Interviewer: The target is a bacterial SnoaL-like domain protein: MSDTSGQTVNRFLNALHAKDVPAALEQVSENAQITVFPMQIRKGPKLVIDTLLTDIVRAFPDVLITVRNVISVGNVAVAEFKLEGTQSADFLGAINQEKHLDLDTAWRFTVEAGAITGIDAYWCQNQLYRRLAIKRQDHVTIV

The starting antibody Fv, with heavy (HC) and light (LC) chains each numbered sequentially, is: VH: EVQLVESGGGLVQPGKSLKLSCEASGFSFKDYRMHWVRQAPGRGLESVAYISPSGNKKKYADAVKGRFTVSRDNAKNLLFLQMNILKSEDTAMYYCARGSLYLDYWGQGTMVTVSS VL: DIQMTQSPSSLPASLGDRVTINCQASQDSGNLLNWYQQKPGKAPKLLIYYANRLADGVPSRFSGSGSGRDSSFTISSLESEDIGSYYCQQVDDDSYTFGPGTKLEIK

Computed backbone of the complex, before any changes:
């Protein structure tokens, strides 16, 4: 029975929620293209998502994934979810200050033959910097 | 501060073995991919091996495959390179480095000379 | 495996010169291309990652550009401390491939 794009993505997210990076990576094709816009990585190899997931679990050993939506159309699925946890190691250039992170993110998946062949990850870098108390934030006050 | 200190280099005859160590401090060693990179005298940099944080994934340059073994002890923050059946072309400075998508910290290296 | 070239292989230059080093790869791995500096007798040091991002503490006279198979590294105004060798590196399919290096010498 063929999996829908949504079913494949749900297995990926469930594995990440369980902090099982190898199980999440099993859903990802060896030839996948990975773009992580806030990291300024475009068309990277599978190692990019391996690195990001590993870094998430390293920096937030108590990470909680709350899935808000998974929207599937054909071979594309968009997952909207929140990452929460208390920082215990440096993360994406943010020095560890033991702050709490709650980060809203959306990842667009392309799925072919039951395997993820593309991930485009989006989040607001200012949200990340503010939650982790980083002074280099580009902050504009809205009147 | 991040520090990586290699040791175990020296002069050794062809066909013999040598074990290099790299002691890491100043970061959560168990959570990082680690690398051995070598540089023959007057030559460029060559990736030798890497090992994943858990130690479950290892990769080697073709020139050393079957002769060298990378390993790690996460409890002691140590990275190792077991070099067997050494050849003169293995003569190089051996560096320990940390990173996944780029190698952001390097040790100062330990020199291995394979000569009769 | 990734095949990497660098040009030039050796570059004599004068203080204050603008210096450009080029790197070419046989495969496209997006912008996962890094630059390292190795001063004589020292360990390599990361200068540029993701093609154009400066590593912490690296002076702004250093820059990088490019993506895919082609990239370049520039020193806007050469200083005496910039003597050494420069290596590009591409990361693709868990492979870490260095270019052959460019030796930068001050005349």
């Amino acid at each position: 029975m063929s999996d829908t794009s949504g079913q494949t993505v749900n297995r990926f997210l469930n594995a990440l929620h369980a902090k099982d990076v190898p199980a999440a990576l099993e859903q990802v094709s060896e030839n996948a293209q990975i773009t992580v816009f806030p990291m300024q990585i475009r068309k990277g190899p599978k190692l990019v998502i391996d690195t990001l997931l590993t870094d998430i679990v390293r920096a937030f050993p108590d990470v909680l994934i709350t899935v808000r939506n998974v929207i599937s159309v054909g071979n594309v699925a968009v997952a909207e979810f929140k990452l929460e946890g208390t920082q215990s190691a440096d993360f994406l250039g943010a020095i560890n200050q033991e702050k709490h992170l709650d980060l809203d993110t959306a990842w667009r998946f392309t799925v072919e033959a039951g395997a993820i062949t593309g991930i485009d990850a989006y989040w607001c870098q200012n949200q990340l910097y503010r939650r982790l108390a980083i002074k280099r934030q580009d902050h504009v006050t809205i009147v | 501060e991040v520090q990586l200190v290699e040791s175990g280099g020296g002069l050794v005859q062809p066909g013999k073995s040598l074990k290099l160590s790299c002691e890491a401090s100043g970061f959560s060693f168990k959570d990082y991919r680690m690398h051995w990179v070598r540089q023959a005298p007057g030559r460029g940099l060559e990736s030798v091996a890497y090992i994943s944080p858990s130690g479950n994934k290892k990769k080697y340059a073709d020139a050393v495959k079957g002769r060298f073994t990378v390993s790690r002890d996460n409890a002691k923050n140590l990275l190792f390179l077991q070099m067997n059946i050494l050849k003169s072309e293995d003569t190089a400075m051996y560096y320990c480095a940390r990173g996944s998508l780029y190698l952001d910290y390097w040790g100062q290296g330990t020199m291995v000379t394979v000569s009769s | 495996d990734i095949q990497m070239t660098q040009s030039p292989s050796s570059l004599p230059a004068s203080l204050g010169d603008r210096v450009t080093i080029n790197c070419q790869a046989s495969q496209d791995s997006g912008n996962l291309l890094n630059w390292y500096q190795q001063k004589p007798g020292k360990a390599p040091k990361l200068l540029i990652y993701y093609a154009n991002r400066l590593a912490d503490g690296v002076p702004s006279r250093f820059s990088g550009s490019g993506s895919g198979r082609d990239s370049s590294f520039t020193i806007s105004s050469l200083e005496s401390e910039d003597i050494g060798s420069y290596y590009c590196q591409q990361v693709d399919d868990d492979s870490y491939t260095f270019g052959p290096g460019t030796k930068l010498e001050i005349k």

Designer: All structures and binding effects here are model predictions, so experiments might show something different.

Interviewer: Would the binder bind better or worse after HC S100→D, LC S29→R, LC L32→M and LC Y50→W?

Designer: Worse, the prediction says. LC M32 and W50 keep their hold on target I41 and reach G44 and M39 respectively. But HC S100 was hydrogen-bonded to target T51, which the aspartate only grazes, and HC Y32 leaves target R58. Those losses may outweigh the gains.

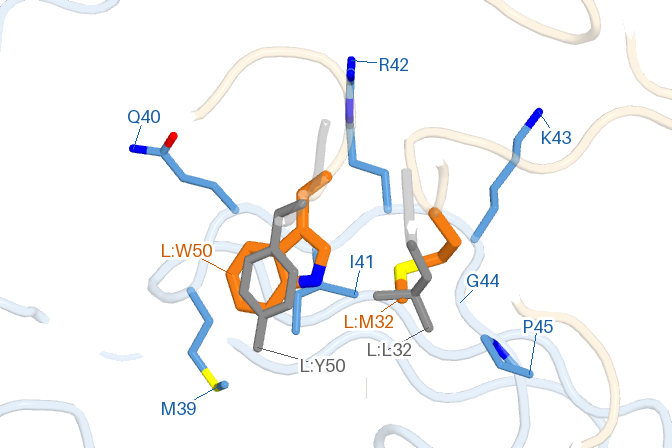
LC L32→M and Y50→W near target M39, I41 and P45, with old side chains gray, new ones orange and target residues blue. In every panel, a dashed line is a polar contact in that particular model; a bond that most other predictions lack is treated as absent in the text.

Interviewer: What happens to binding when the binder carries HC L101→F and LC G30→N?

Designer: It probably deteriorates sharply, and the model cannot place the binder reliably. HC L101, in the third heavy-chain loop, normally nestles against L47, V48 and T51 on a target helix. A ring may be too bulky there, though the lost glycine could also matter.

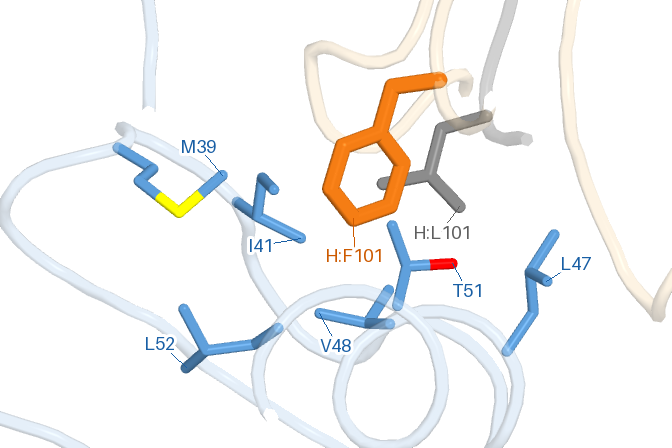
HC L101→F beside target L47, V48 and T51.

Interviewer: Evaluate the effect of HC L101→G with LC G30→R on affinity.

Designer: Predicted affinity decreases greatly, again without a trustworthy structure. Glycine removes the side chain that covered the helix's hydrophobic patch, while LC 30 puts a long cation near target R42 and K43. Either could hurt.

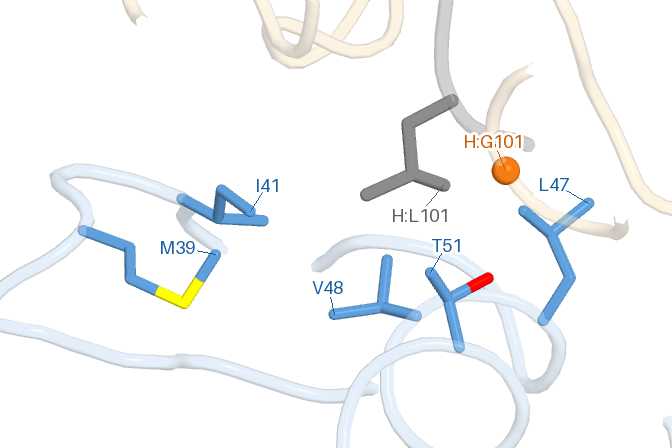
HC L101→G near target L47, V48 and T51.

Interviewer: Weaker or stronger: the binder with HC Y32→R and HC L101→V?

Designer: Much weaker by prediction, with no dependable placement. HC 32 trades a ring lying against target R58 for a like charge. Valine stays hydrophobic but may be too short to fill leucine's place.

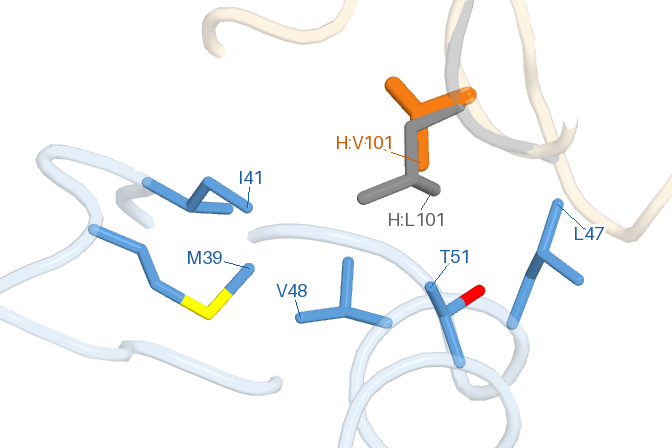
HC L101→V laid onto the parent's pose, near target L47, V48 and T51.

Interviewer: Better or worse after HC D31→Y, HC Y32→F, LC S29→N and LC R53→K?

Designer: Neither, predicted binding is similar. HC Y31 extends its contact from target R58 to T54 and V57, and HC F32 still rests against R58. LC K53 hydrogen-bonds to target Q40, while LC N29 drifts out of contact. The added contacts bring no net gain, so the parent sequence stays.

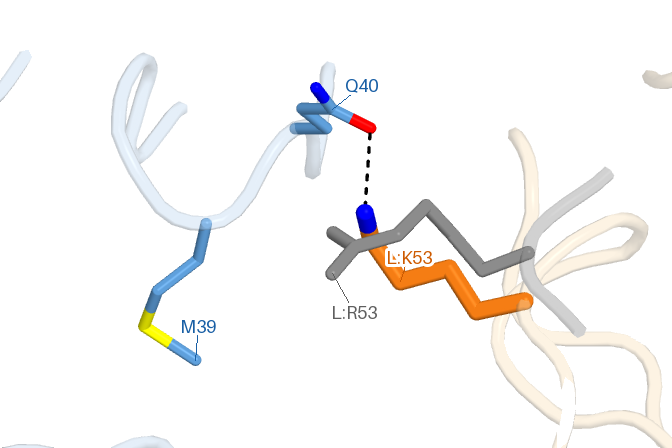
LC R53→K beside target M39 and Q40.

Interviewer: What happens with HC Y32→R and LC D92→S?

Designer: Binding probably improves, and this variant becomes the parent sequence. The mutated sites explain little: HC R32 sits near the like-charged target R58, and LC 92 only brushes target P45 before and after. The gain may come from the first light-chain loop, where LC G30 and N31 now form backbone-to-backbone hydrogen bonds with target K43 and R42.

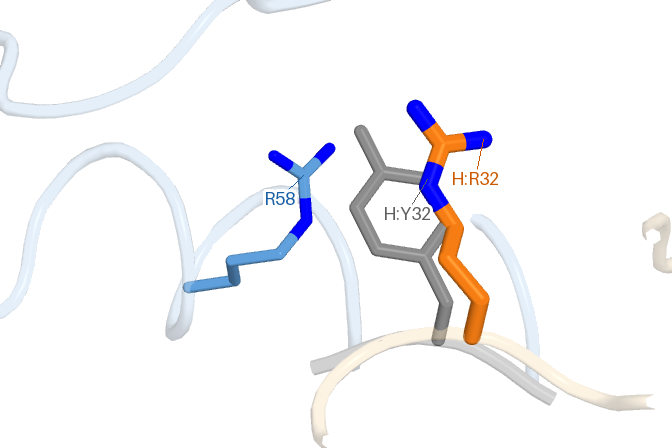
HC Y32→R beside target R58.

Interviewer: How do HC R33→L and LC N31→W affect affinity?

Designer: Computed affinity falls steeply, and no reliable complex emerges. HC R33 lay only loosely near target L47 and D50, whereas LC N31 hydrogen-bonded to the backbone of target Q40 and R42. I suspect tryptophan cannot reproduce that close polar fit.

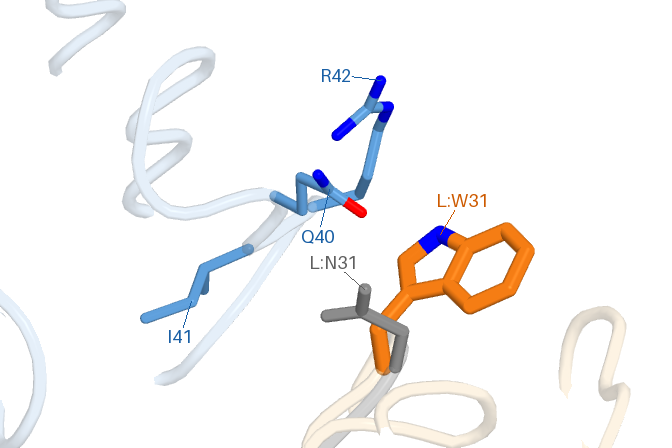
LC N31→W laid onto the parent's pose, near target Q40, I41 and R42.

Interviewer: Weaker or stronger with LC G30→F and LC Y50→N?

Designer: Far weaker, as modelled. LC F30 leans on target R42 and K43, but the backbone bond to K43 disappears, as does LC N31's bonding to R42. Meanwhile the small, polar LC N50 hardly reaches target I41, which the tyrosine ring covered.

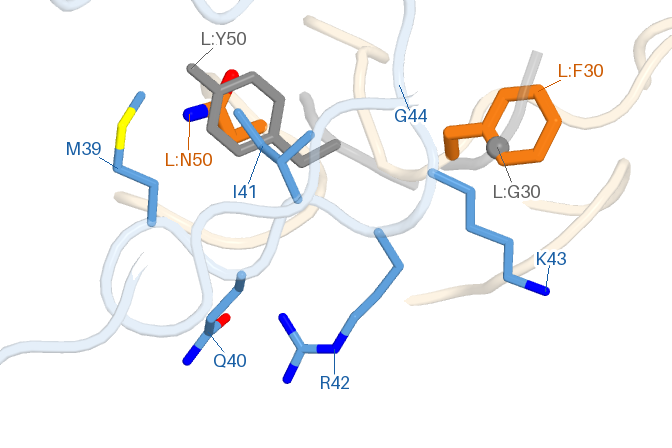
LC G30→F and Y50→N around target I41, R42 and K43.

Interviewer: Would it bind better or worse after HC L101→I and LC G30→S?

Designer: Much worse, the model suggests. Isoleucine meets the same target residues as leucine, and LC S30 bonds to the backbone of target R42 instead of K43. Yet the binder shifts, losing HC S100's hydrogen bond to target T51 and HC D31's contact with R58. Even small changes in shape seem able to unseat it.

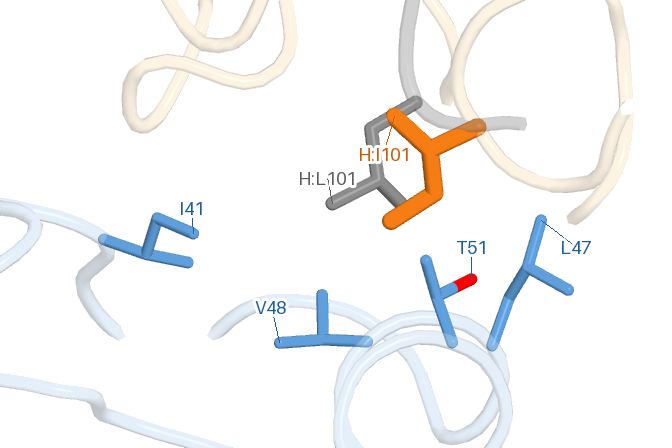
HC L101→I against target L47, V48 and T51.

Interviewer: What happens when it carries LC S29→E and LC R53→Y?

Designer: Binding probably deteriorates a great deal. LC Y53 keeps contact with target Q40 and adds a hydrogen bond, while LC E29 forms no salt bridge with nearby target K43. LC G30 loses its backbone bond and LC L32 leaves target V48, which hints at a disturbed loop but hardly explains so large a drop.

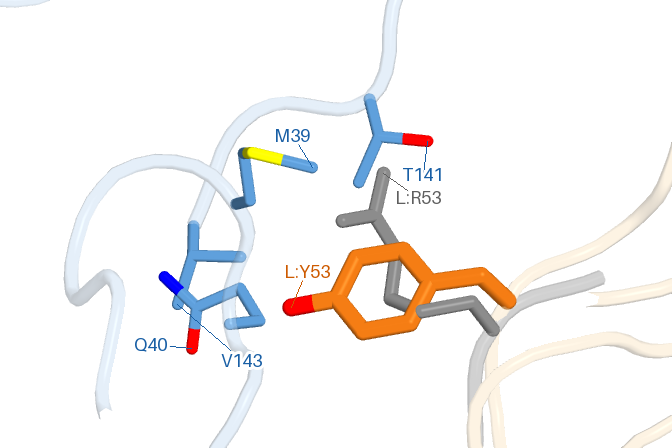
LC R53→Y near target M39 and Q40.

Interviewer: Evaluate LC N52→T together with LC R53→Q.

Designer: No discernible effect on predicted affinity, so the parent sequence is kept. LC 52 stays clear of the target either way. Glutamine keeps arginine's contact with target Q40 and hydrogen-bonds to it, suggesting that LC 53 needs no positive charge.

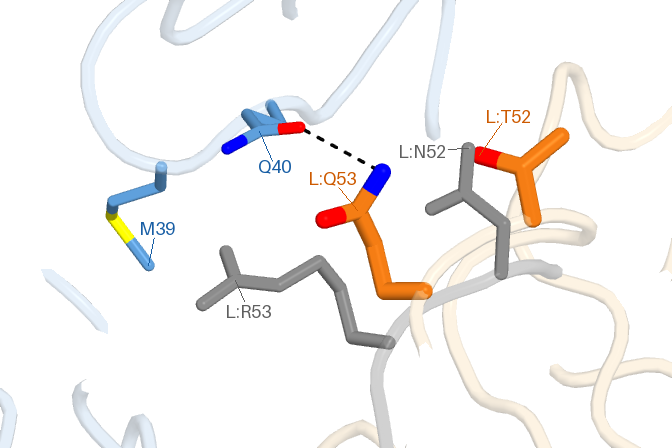
LC R53→Q and N52→T, with target M39 and Q40.

Interviewer: Weaker or stronger with LC G30→Q and LC Y96→F?

Designer: Weaker, by prediction. LC F96 settles against target L47, LC Q30 bonds to the backbone of target K43, and HC R33 gains a salt bridge to target D50. However, the binder moves and LC N31 lets go of target R42, which may cost more.

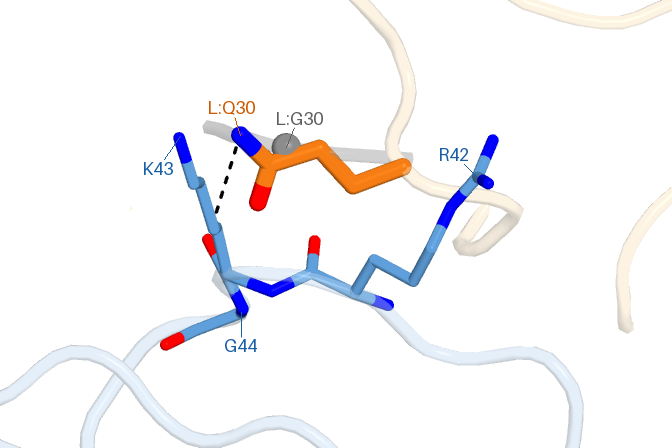
LC G30→Q beside target R42, K43 and G44.

Interviewer: Better or worse after HC S100→A, LC G30→D, LC L32→F and LC D94→Y?

Designer: Far worse in the model. LC F32 spreads further over the target loop, and LC Y94 reaches target L47 and D50. But alanine lacks the hydroxyl that bonded to target T51, LC D30 makes no lasting contact, and LC N31 loses target R42 as the binder shifts. The extra aromatic surface apparently cannot compensate.

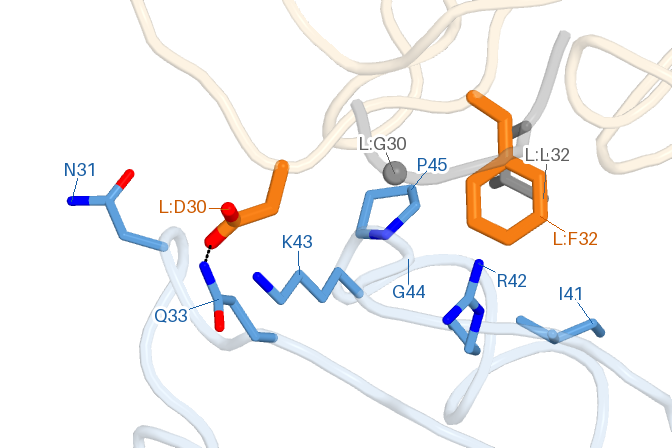
LC L32→F and G30→D along the target's I41 to P45 stretch.

Interviewer: What happens with LC G30→L and LC D93→G?

Designer: Binding probably deteriorates badly. LC 93 remains peripheral, while leucine replaces the backbone bond to target K43 with side-chain contact. Again the binder shifts and LC N31 parts from target R42. I infer that glycine's small size or backbone freedom lets this loop lie close to the target.

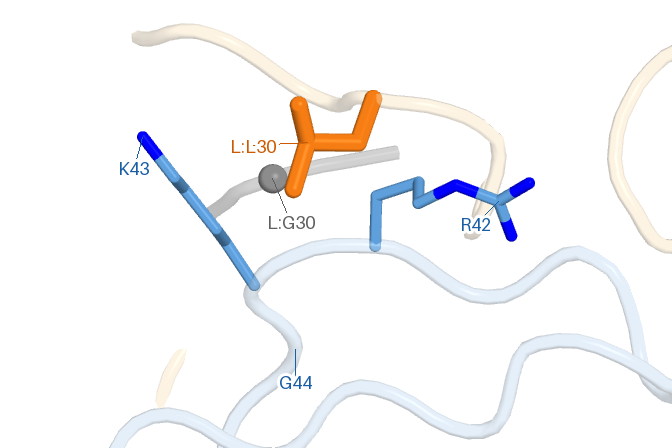
LC G30→L beside target R42, K43 and G44.

Interviewer: Evaluate HC S100→D with LC S29→W, LC G30→Y and LC N31→Y.

Designer: Predicted affinity decreases drastically, leaving no credible binding geometry. Three large rings replace small residues in the loop that followed the target's backbone, and the serine that bonded to target T51 is gone too. Crowding is plausible, but the causes cannot be separated.

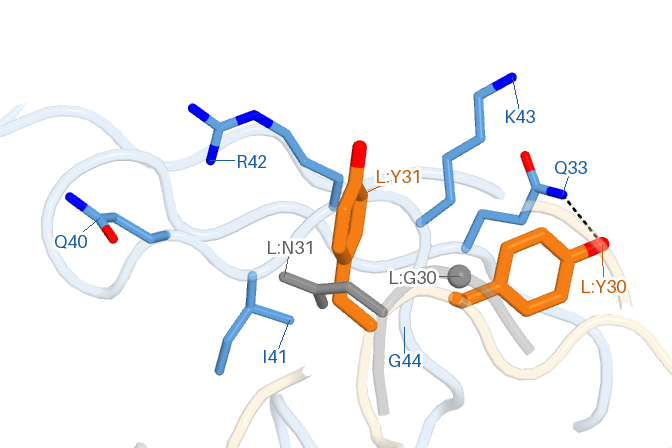
LC N31→Y and G30→Y near target Q40, R42 and K43.

Interviewer: Weaker or stronger with HC D31→Y, HC R32→Y, LC R53→K and LC D93→A?

Designer: Stronger, as predicted, and this becomes the parent sequence. Both tyrosines lie against target R58, ending the like-charge pairing at HC 32. LC K53 bonds to target Q40, LC A93 removes an acid near target E30, and HC R33 forms a salt bridge with target D50.

HC Y31 and LC K53 appeared earlier without a net gain, so relief of repulsion may be what helps. The backbone-to-backbone bonds of LC G30 and N31 vanish here, so they cannot be the whole reason those residues seem to matter.

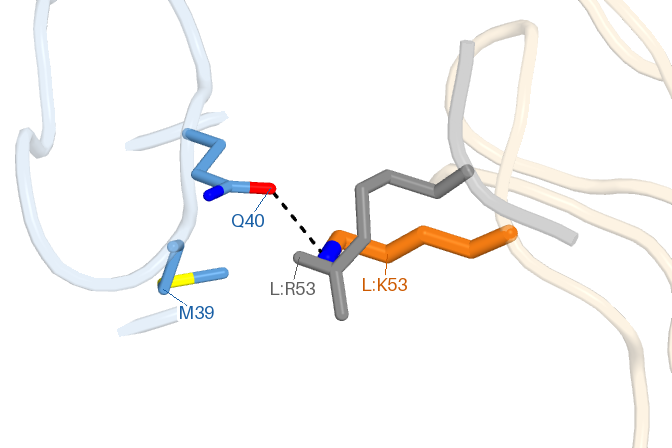
LC R53→K next to target M39 and Q40.

Interviewer: Would it bind better or worse after HC Y31→F and HC R33→Y?

Designer: Better, according to the prediction, and both mutations are kept. HC F31 covers target T54 and V57 as well as R58. HC Y33 gives up the salt bridge but hydrogen-bonds to the same target D50 while resting against L47. Both rings plausibly bury more of the helix, though neither is tested alone.

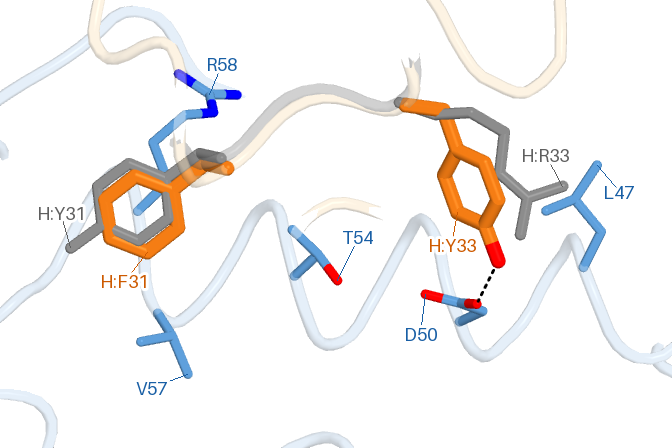
HC Y31→F and R33→Y along target L47, D50, T54, V57 and R58.

Interviewer: Which design is best overall?

Designer: That last variant, predicted to bind far better than the start, with a confidently modelled interface. It carries HC D31→F, HC R33→Y, LC R53→K, LC D92→S and LC D93→A, with HC Y32 restored.

Its sequence is: VH: EVQLVESGGGLVQPGKSLKLSCEASGFSFKFYYMHWVRQAPGRGLESVAYISPSGNKKKYADAVKGRFTVSRDNAKNLLFLQMNILKSEDTAMYYCARGSLYLDYWGQGTMVTVSS VL: DIQMTQSPSSLPASLGDRVTINCQASQDSGNLLNWYQQKPGKAPKLLIYYANKLADGVPSRFSGSGSGRDSSFTISSLESEDIGSYYCQQVSADSYTFGPGTKLEIK

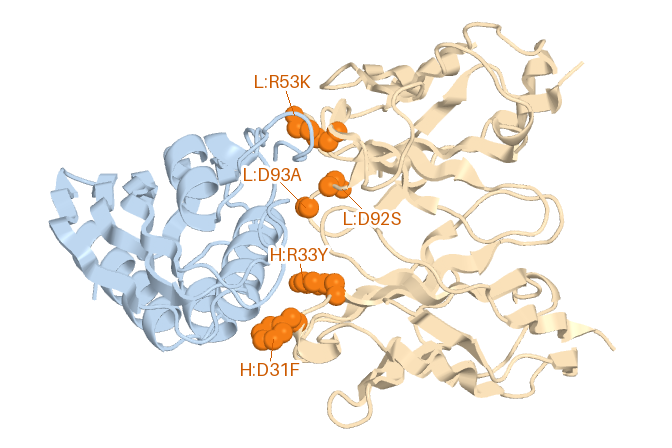
The final complex, target pale blue and binder pale orange, with side chains that differ from the start as orange spheres.

Interviewer: What does this target want from a binder?

Designer: Along the target helix from L47 to R58, the predictions favor aromatic rings at HC 31 to 33, with a hydroxyl at HC 33 for D50. They also favor serine at HC 100 to bond with T51, and leucine at HC 101 against L47, V48 and T51.

At the target's Q40 to P45 stretch, they favor glycine at LC 30, asparagine at LC 31 to bond with the backbone, and LC L32 and Y50 over I41. LC 53 accepts a flexible polar partner for Q40, such as lysine or glutamine, and the improved variants carry small neutral residues at LC 92, then also at LC 93.

They argue against replacing HC S100, HC L101, LC G30 or LC N31, since every variant that does so is predicted to bind worse, although always alongside other mutations. Above all, they disfavor added bulk that wins local contacts while moving the binder off its seat.